Biochemist: What surface of the target, a DnaD domain protein from Staphylococcus haemolyticus, does our nanobody cover?

Target: KSKKNYTRKNNSSINSDSDISKIFQLITKEIEMIQSPLKLQELEDEINLIKDNKLEITKVAIKYCKENNKDINYLIKVLKNWNNQGVDTKEKALAKVTPKKKKSNETDDVFATMKEKLGAN

Starting nanobody, numbered sequentially along the chain: EVQLVESGGGLVQAGGSLRLSCAASGSVFLEYLSGWYRQAPGKQRVVVASILTSGSTLYSNSVKGRFTISRDNAKNTVYLQMNSLKPEDTAVYYCWLFDPRDEEYWGQGTQVTVSS

Structural biologist: Two helical stretches and their connecting loop. The binder's CDR2 meets target Ser21, Phe24, Gln25, Leu40 and Glu44, its framework hydrogen-bonds to loop residue Gln35, and CDR1 and CDR3 lie around target Pro37 and Gln41. Every structure and binding outcome here is computed, not measured. Each step is compared with the baseline, the best design so far.

Biochemist: Suppose S54R is introduced into the binder. What happens to binding?

Structural biologist: It is predicted to weaken. Ser54 in CDR2 hydrogen-bonds to target Glu44 through backbone and side chain. Arginine could complement that acid, but the variant has no reliable pose, perhaps because a long side chain fits this turn poorly.

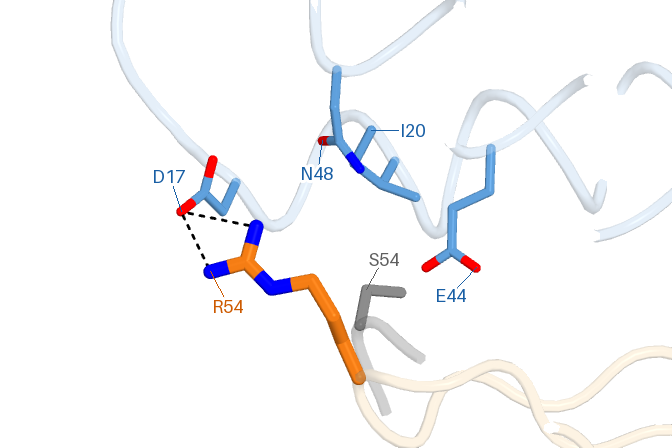
S54R near target Asp17, Ile20, Glu44 and Asn48, with the old side chain gray, the new one orange and target residues blue. Each close-up shows one of several predicted models, with close polar atoms joined by dashes; the description keeps to bonds found in a majority of the models.

Biochemist: I'm considering ordering L52A+W96F. Does it bind better or worse?

Structural biologist: Worse, by prediction. Leu52 in CDR2 packs against target Phe24, Leu40 and Glu44, and Trp96 in CDR3 against Pro37. Both replacements remove hydrophobic surface, which may explain the uncertain placement, though either could be responsible.

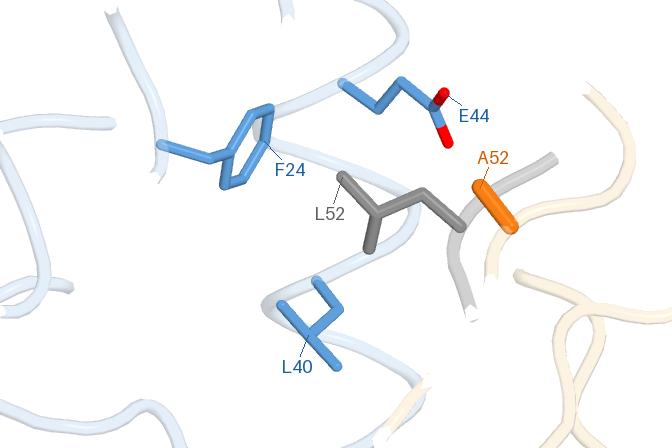
L52A, overlaid on the earlier pose, with target Phe24, Leu40 and Glu44.

Biochemist: What does L52R+L58Y do to the strength of the complex?

Structural biologist: It greatly weakens the modelled complex, leaving no dependable pose. These CDR2 leucines share target Phe24, and Leu58 also reaches Met33. Charge and extra bulk plausibly suit that greasy patch badly.

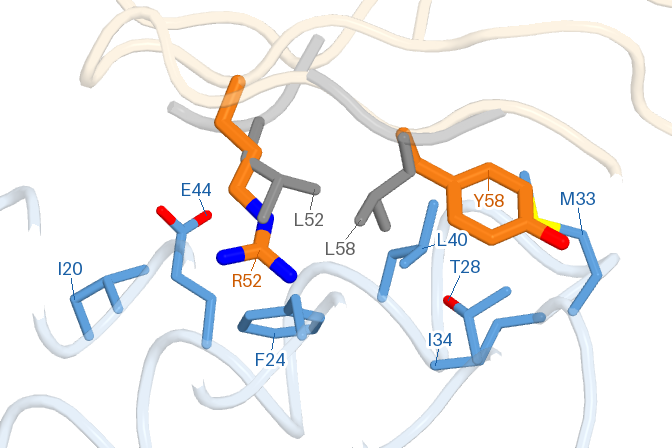
L52R+L58Y, overlaid on the earlier pose, with target Phe24, Met33, Leu40 and Glu44.

Biochemist: What's the verdict on L33I+S56K?

Structural biologist: Very unfavorable for predicted binding. Leu33 in CDR1 sits against target Pro37, Leu40 and Gln41, and Ser56 in CDR2 against Ser21. The new contacts are uncertain, but isoleucine's earlier branch or lysine's length could spoil the fit.

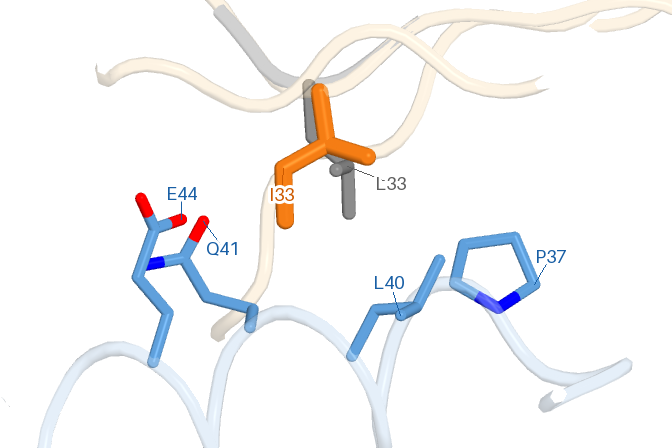
L33I, overlaid on the earlier pose, with target Pro37, Leu40, Gln41 and Glu44.

Biochemist: Would F98V+E104V bind weaker than the baseline, or stronger?

Structural biologist: Much stronger, the prediction says, so it becomes the baseline. In CDR3, Val98 keeps phenylalanine's contacts with target Pro37 and Gln41 but releases Leu38. Val104 covers both Pro37 and Leu38, where glutamate reached only Pro37. Binder Asp102 gains a hydrogen bond to Gln41, and Trp106 settles against Pro37. Compact nonpolar side chains seem to suit this surface, though the two mutations' shares are unknown.

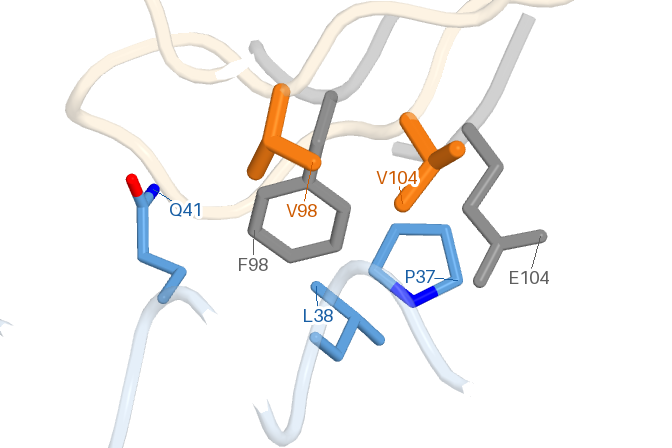
F98V+E104V with target Pro37, Leu38 and Gln41.

Biochemist: Imagine a version differing from this baseline only by L33R+S56Y. How does its affinity compare?

Structural biologist: Far lower predicted affinity, with no trustworthy pose. Leu33 rests on target Leu40 and Gln41, and Ser56 on Ser21. Both replacements are larger and may crowd those sites, while arginine also brings charge to a nonpolar contact.

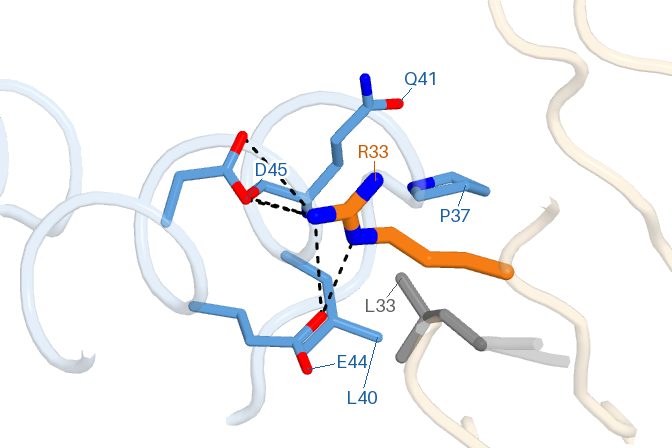
L33R with target Pro37, Leu40, Gln41, Glu44 and Asp45.

Biochemist: And if we introduce L52S+S56H?

Structural biologist: Binding is expected to fall sharply, and the placement becomes unclear. Serine probably cannot replace leucine's packing on target Phe24 and Leu40, while histidine adds a ring where a small residue meets target Ser21.

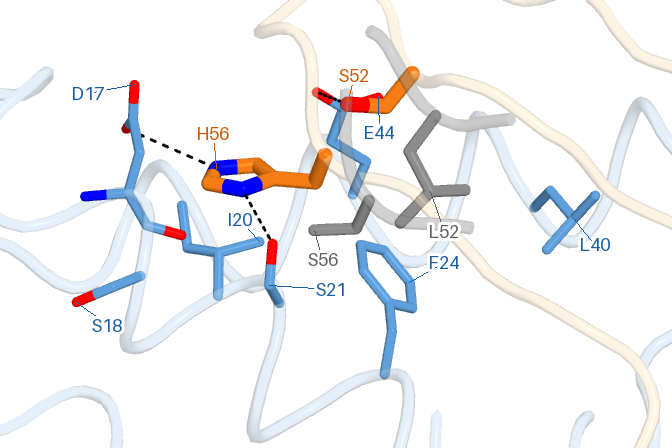
L52S+S56H with target Ser21, Phe24, Leu40 and Glu44.

Biochemist: Is L52W+S56G a better or worse one to order?

Structural biologist: Worse; computed binding drops. Trp52 keeps leucine's partners and adds target Ile20, while Gly56 only grazes Ser21 and its neighbors. Binder Thr57 gains a backbone hydrogen bond to Ser21, but Thr53 and Ser54 lose their bonds to target Glu44. The extra packing may come at the cost of displacing that turn.

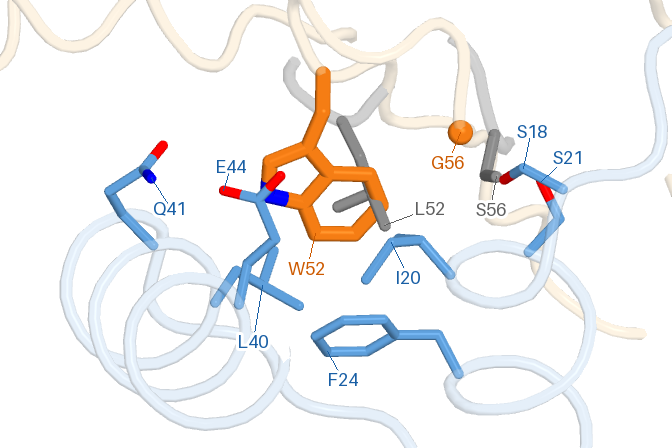
L52W+S56G with target Ile20, Ser21, Phe24, Leu40 and Glu44.

Biochemist: How does L33P+S54F affect the complex?

Structural biologist: It weakens it in the model. Pro33 keeps target Gln41 but loses Leu40, which binder Trp96 picks up. Phe54 merely brushes target Asp17, Glu44 and Asn48, without serine's backbone hydrogen bond to Glu44, and binder Leu52 loses Glu44 too. Again, a looser hold on that glutamate may matter.

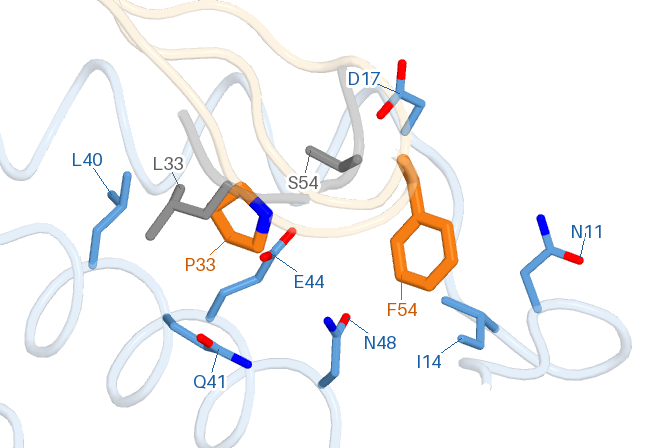
L33P+S54F with target Asp17, Leu40, Gln41, Glu44 and Asn48.

Biochemist: Your verdict on S56W+L58V?

Structural biologist: Strongly unfavorable, with much weaker predicted binding and no settled pose. Tryptophan may be too big beside target Ser21, and valine may be too short to cover Phe24 as Leu58 does.

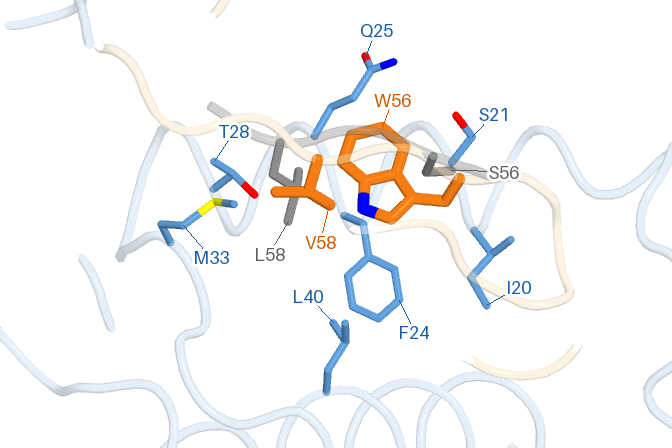
S56W+L58V with target Ser21, Phe24, Gln25 and Met33.

Biochemist: Does Y59N+V104W come out weaker or stronger?

Structural biologist: Far weaker, as modelled, and it cannot be placed reliably. Tyr59 in CDR2 hardly reaches target Met33, whereas Val104 lies against Pro37 and Leu38. Tryptophan could overcrowd that contact, but losing the tyrosine might also unsettle the nanobody.

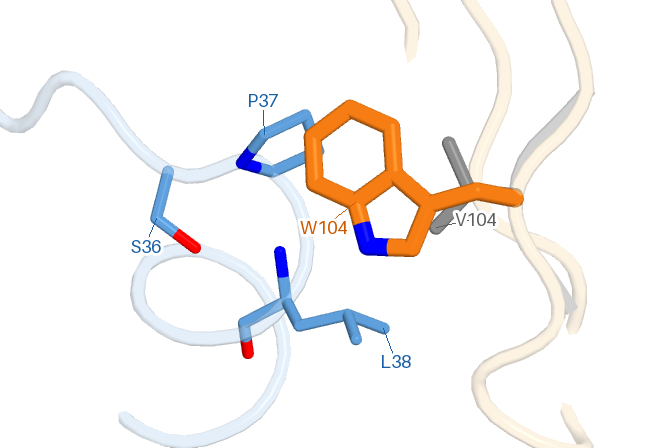
V104W, overlaid on the earlier pose, with target Ser36, Pro37 and Leu38.

Biochemist: Picture the baseline with just Y59E+R101K. How does affinity compare?

Structural biologist: It is predicted to be lower. Glu59 skims target Met33 as tyrosine does, and neither residue at CDR3 position 101 holds a steady contact. Binder Leu58 and Lys64 even gain contacts with target Gln25, so the contacts don't explain the drop.

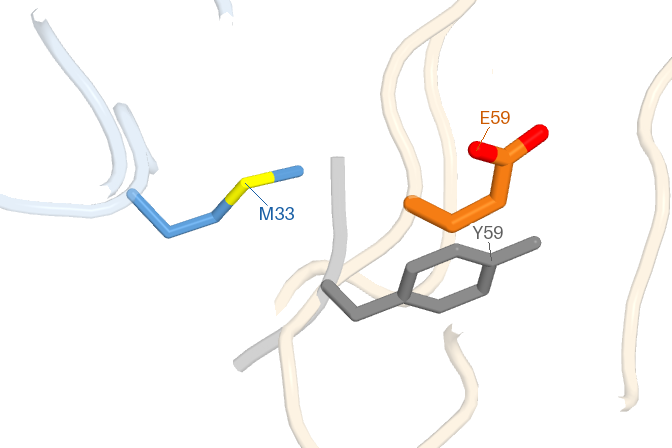
Y59E with target Met33.

Biochemist: Suppose we make L33W+S50G. What happens?

Structural biologist: Predicted binding weakens greatly, and the pose is uncertain. Tryptophan may overfill Leu33's place against target Leu40 and Gln41. Ser50 only lightly touches target Met33 and Leu40, but glycine could loosen the start of CDR2.

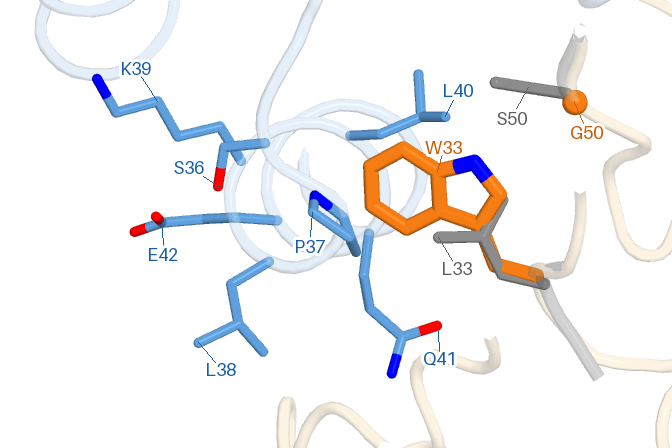
L33W+S50G, overlaid on the earlier pose, with target Pro37, Leu40 and Gln41.

Biochemist: If I order L52V+D99L, is binding better or worse?

Structural biologist: Neither; it is predicted to be about the same, so the baseline stays. Val52 retains target Phe24, Leu40 and Glu44. CDR3 position 99 bonds to target Gln41 through its backbone, which leucine preserves, although binder Asp102 loses its own bond there.

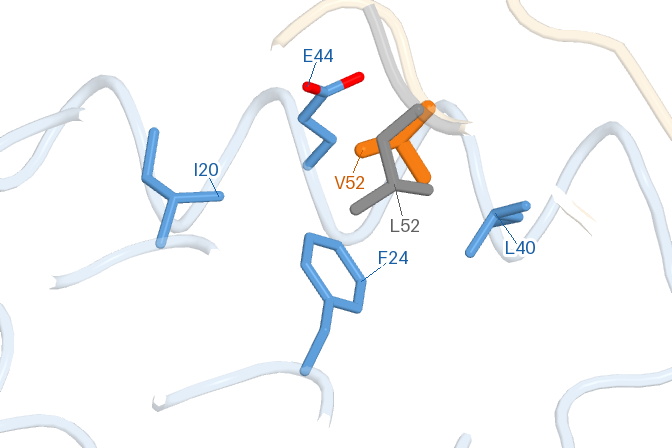
L52V with target Ile20, Phe24, Leu40 and Glu44.

Biochemist: What does D102Y do to the complex?

Structural biologist: It strengthens the modelled complex and is carried forward. Asp102 has a salt bridge to target Lys4 and a hydrogen bond to Gln41. Tyrosine trades these for packing on Leu38, Gln41 and Glu42, plus a hydrogen bond to Asp45. Removing a negative charge near those two acids probably helps too.

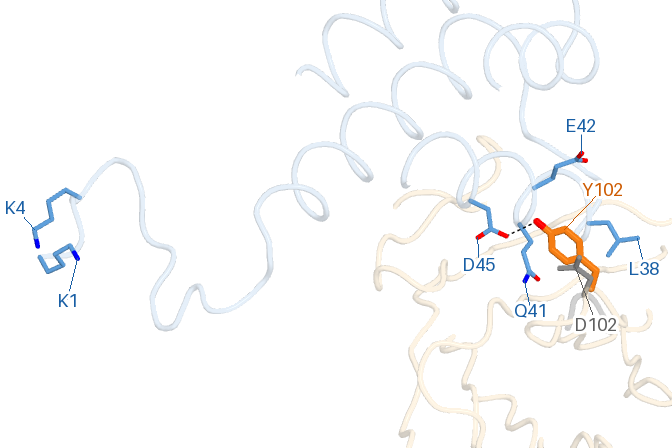
D102Y with target Lys4, Leu38, Gln41, Glu42 and Asp45.

Biochemist: And the verdict on S56T+Y102R?

Structural biologist: Favorable: stronger predicted binding, and both mutations join the baseline. Thr56 packs on target Ser21 as serine does. Arg102 gives up tyrosine's packing but hydrogen-bonds to target Gln41 and forms a salt bridge with Asp45. That charge pairing is a plausible reason, though threonine may contribute.

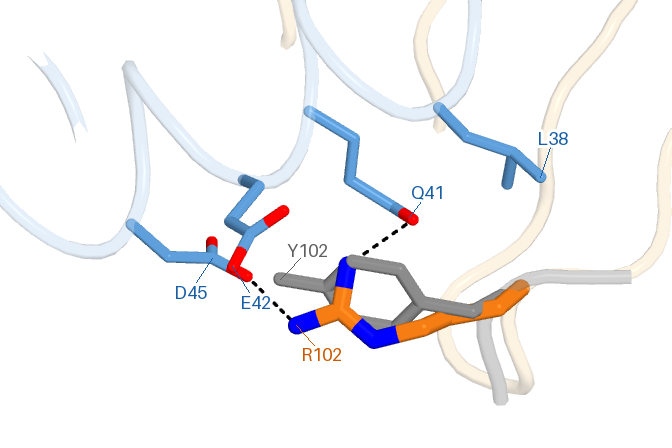
Y102R with target Leu38, Gln41, Glu42 and Asp45.

Biochemist: Would S54T+L58I bind weaker or stronger?

Structural biologist: Weaker, by prediction. Thr54 keeps the hydrogen bonds to target Glu44 but loses serine's contact with Ile20. Ile58 holds Phe24 and adds Met33, and binder Thr53 gains packing on Glu44. These modest shifts don't clearly account for the loss.

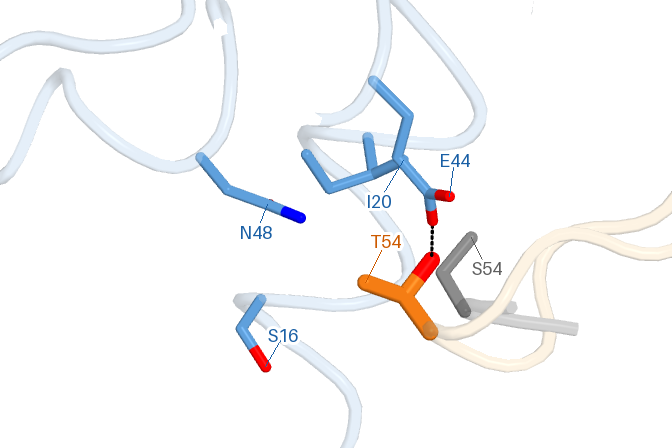
S54T with target Ser16, Ile20, Glu44 and Asn48.

Biochemist: Imagine only T56Y differs from the baseline. How does affinity compare?

Structural biologist: Predicted affinity is far lower. Tyrosine keeps target Ser21, adds packing on Asp17 and Ile20, and hydrogen-bonds to Asp17, yet binder Thr57 loses its backbone bond to target Gln25. The ring probably pushes CDR2 out of position, consistent with every variant carrying a large residue here faring badly.

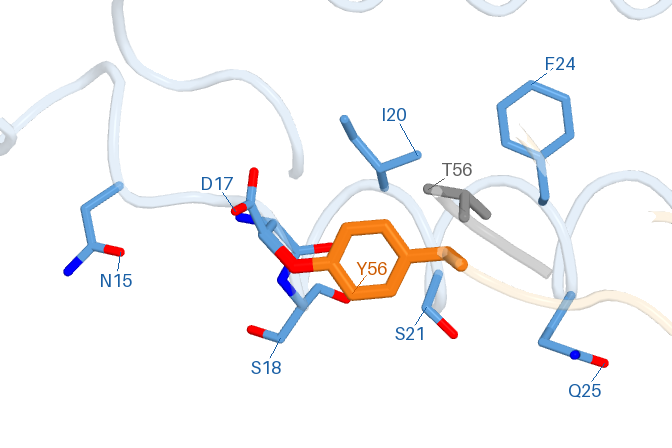
T56Y with target Asp17, Ile20, Ser21 and Gln25.

Biochemist: Which design is best overall?

Structural biologist: The one carrying S56T+F98V+D102R+E104V, with a confidently modelled interface and far better predicted binding than the start.

Its sequence: EVQLVESGGGLVQAGGSLRLSCAASGSVFLEYLSGWYRQAPGKQRVVVASILTSGTTLYSNSVKGRFTISRDNAKNTVYLQMNSLKPEDTAVYYCWLVDPRREVYWGQGTQVTVSS

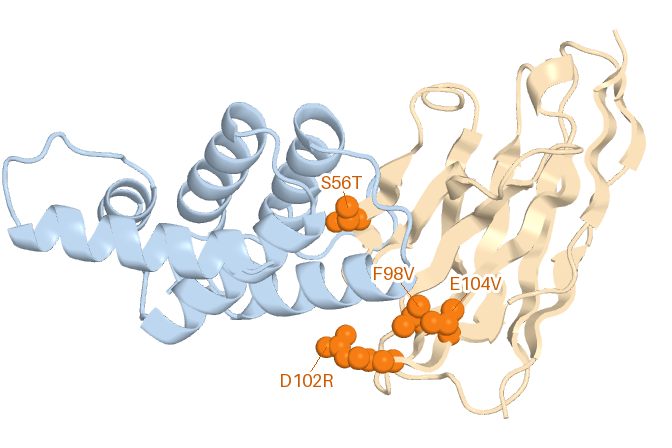
The final complex, with the target pale blue, the binder pale orange and side chains that differ from the start as orange spheres.

Biochemist: So what does this target want from a binder?

Structural biologist: The predictions favor aliphatic side chains at binder positions 33, 52 and 58 over target Leu40 and Phe24: leucines, with valine apparently tolerated at 52. They favor valines at 98 and 104, alongside Trp96 and Trp106, around target Pro37 and Leu38. At 102, facing target Gln41 and Asp45, tyrosine beats aspartate, and the best design has arginine.

They also favor keeping the hydrogen bonds from binder Thr53 and Ser54 to target Glu44, Thr57 to Gln25, Tyr37 and Val47 to Gln35, and the backbone at 99 to Gln41. Position 56 suits serine or threonine. Avoid bulk at 54 and 56 and, on less certain evidence from paired mutations, large or charged replacements at 33 and 52, tryptophan at 104 and loss of Tyr59.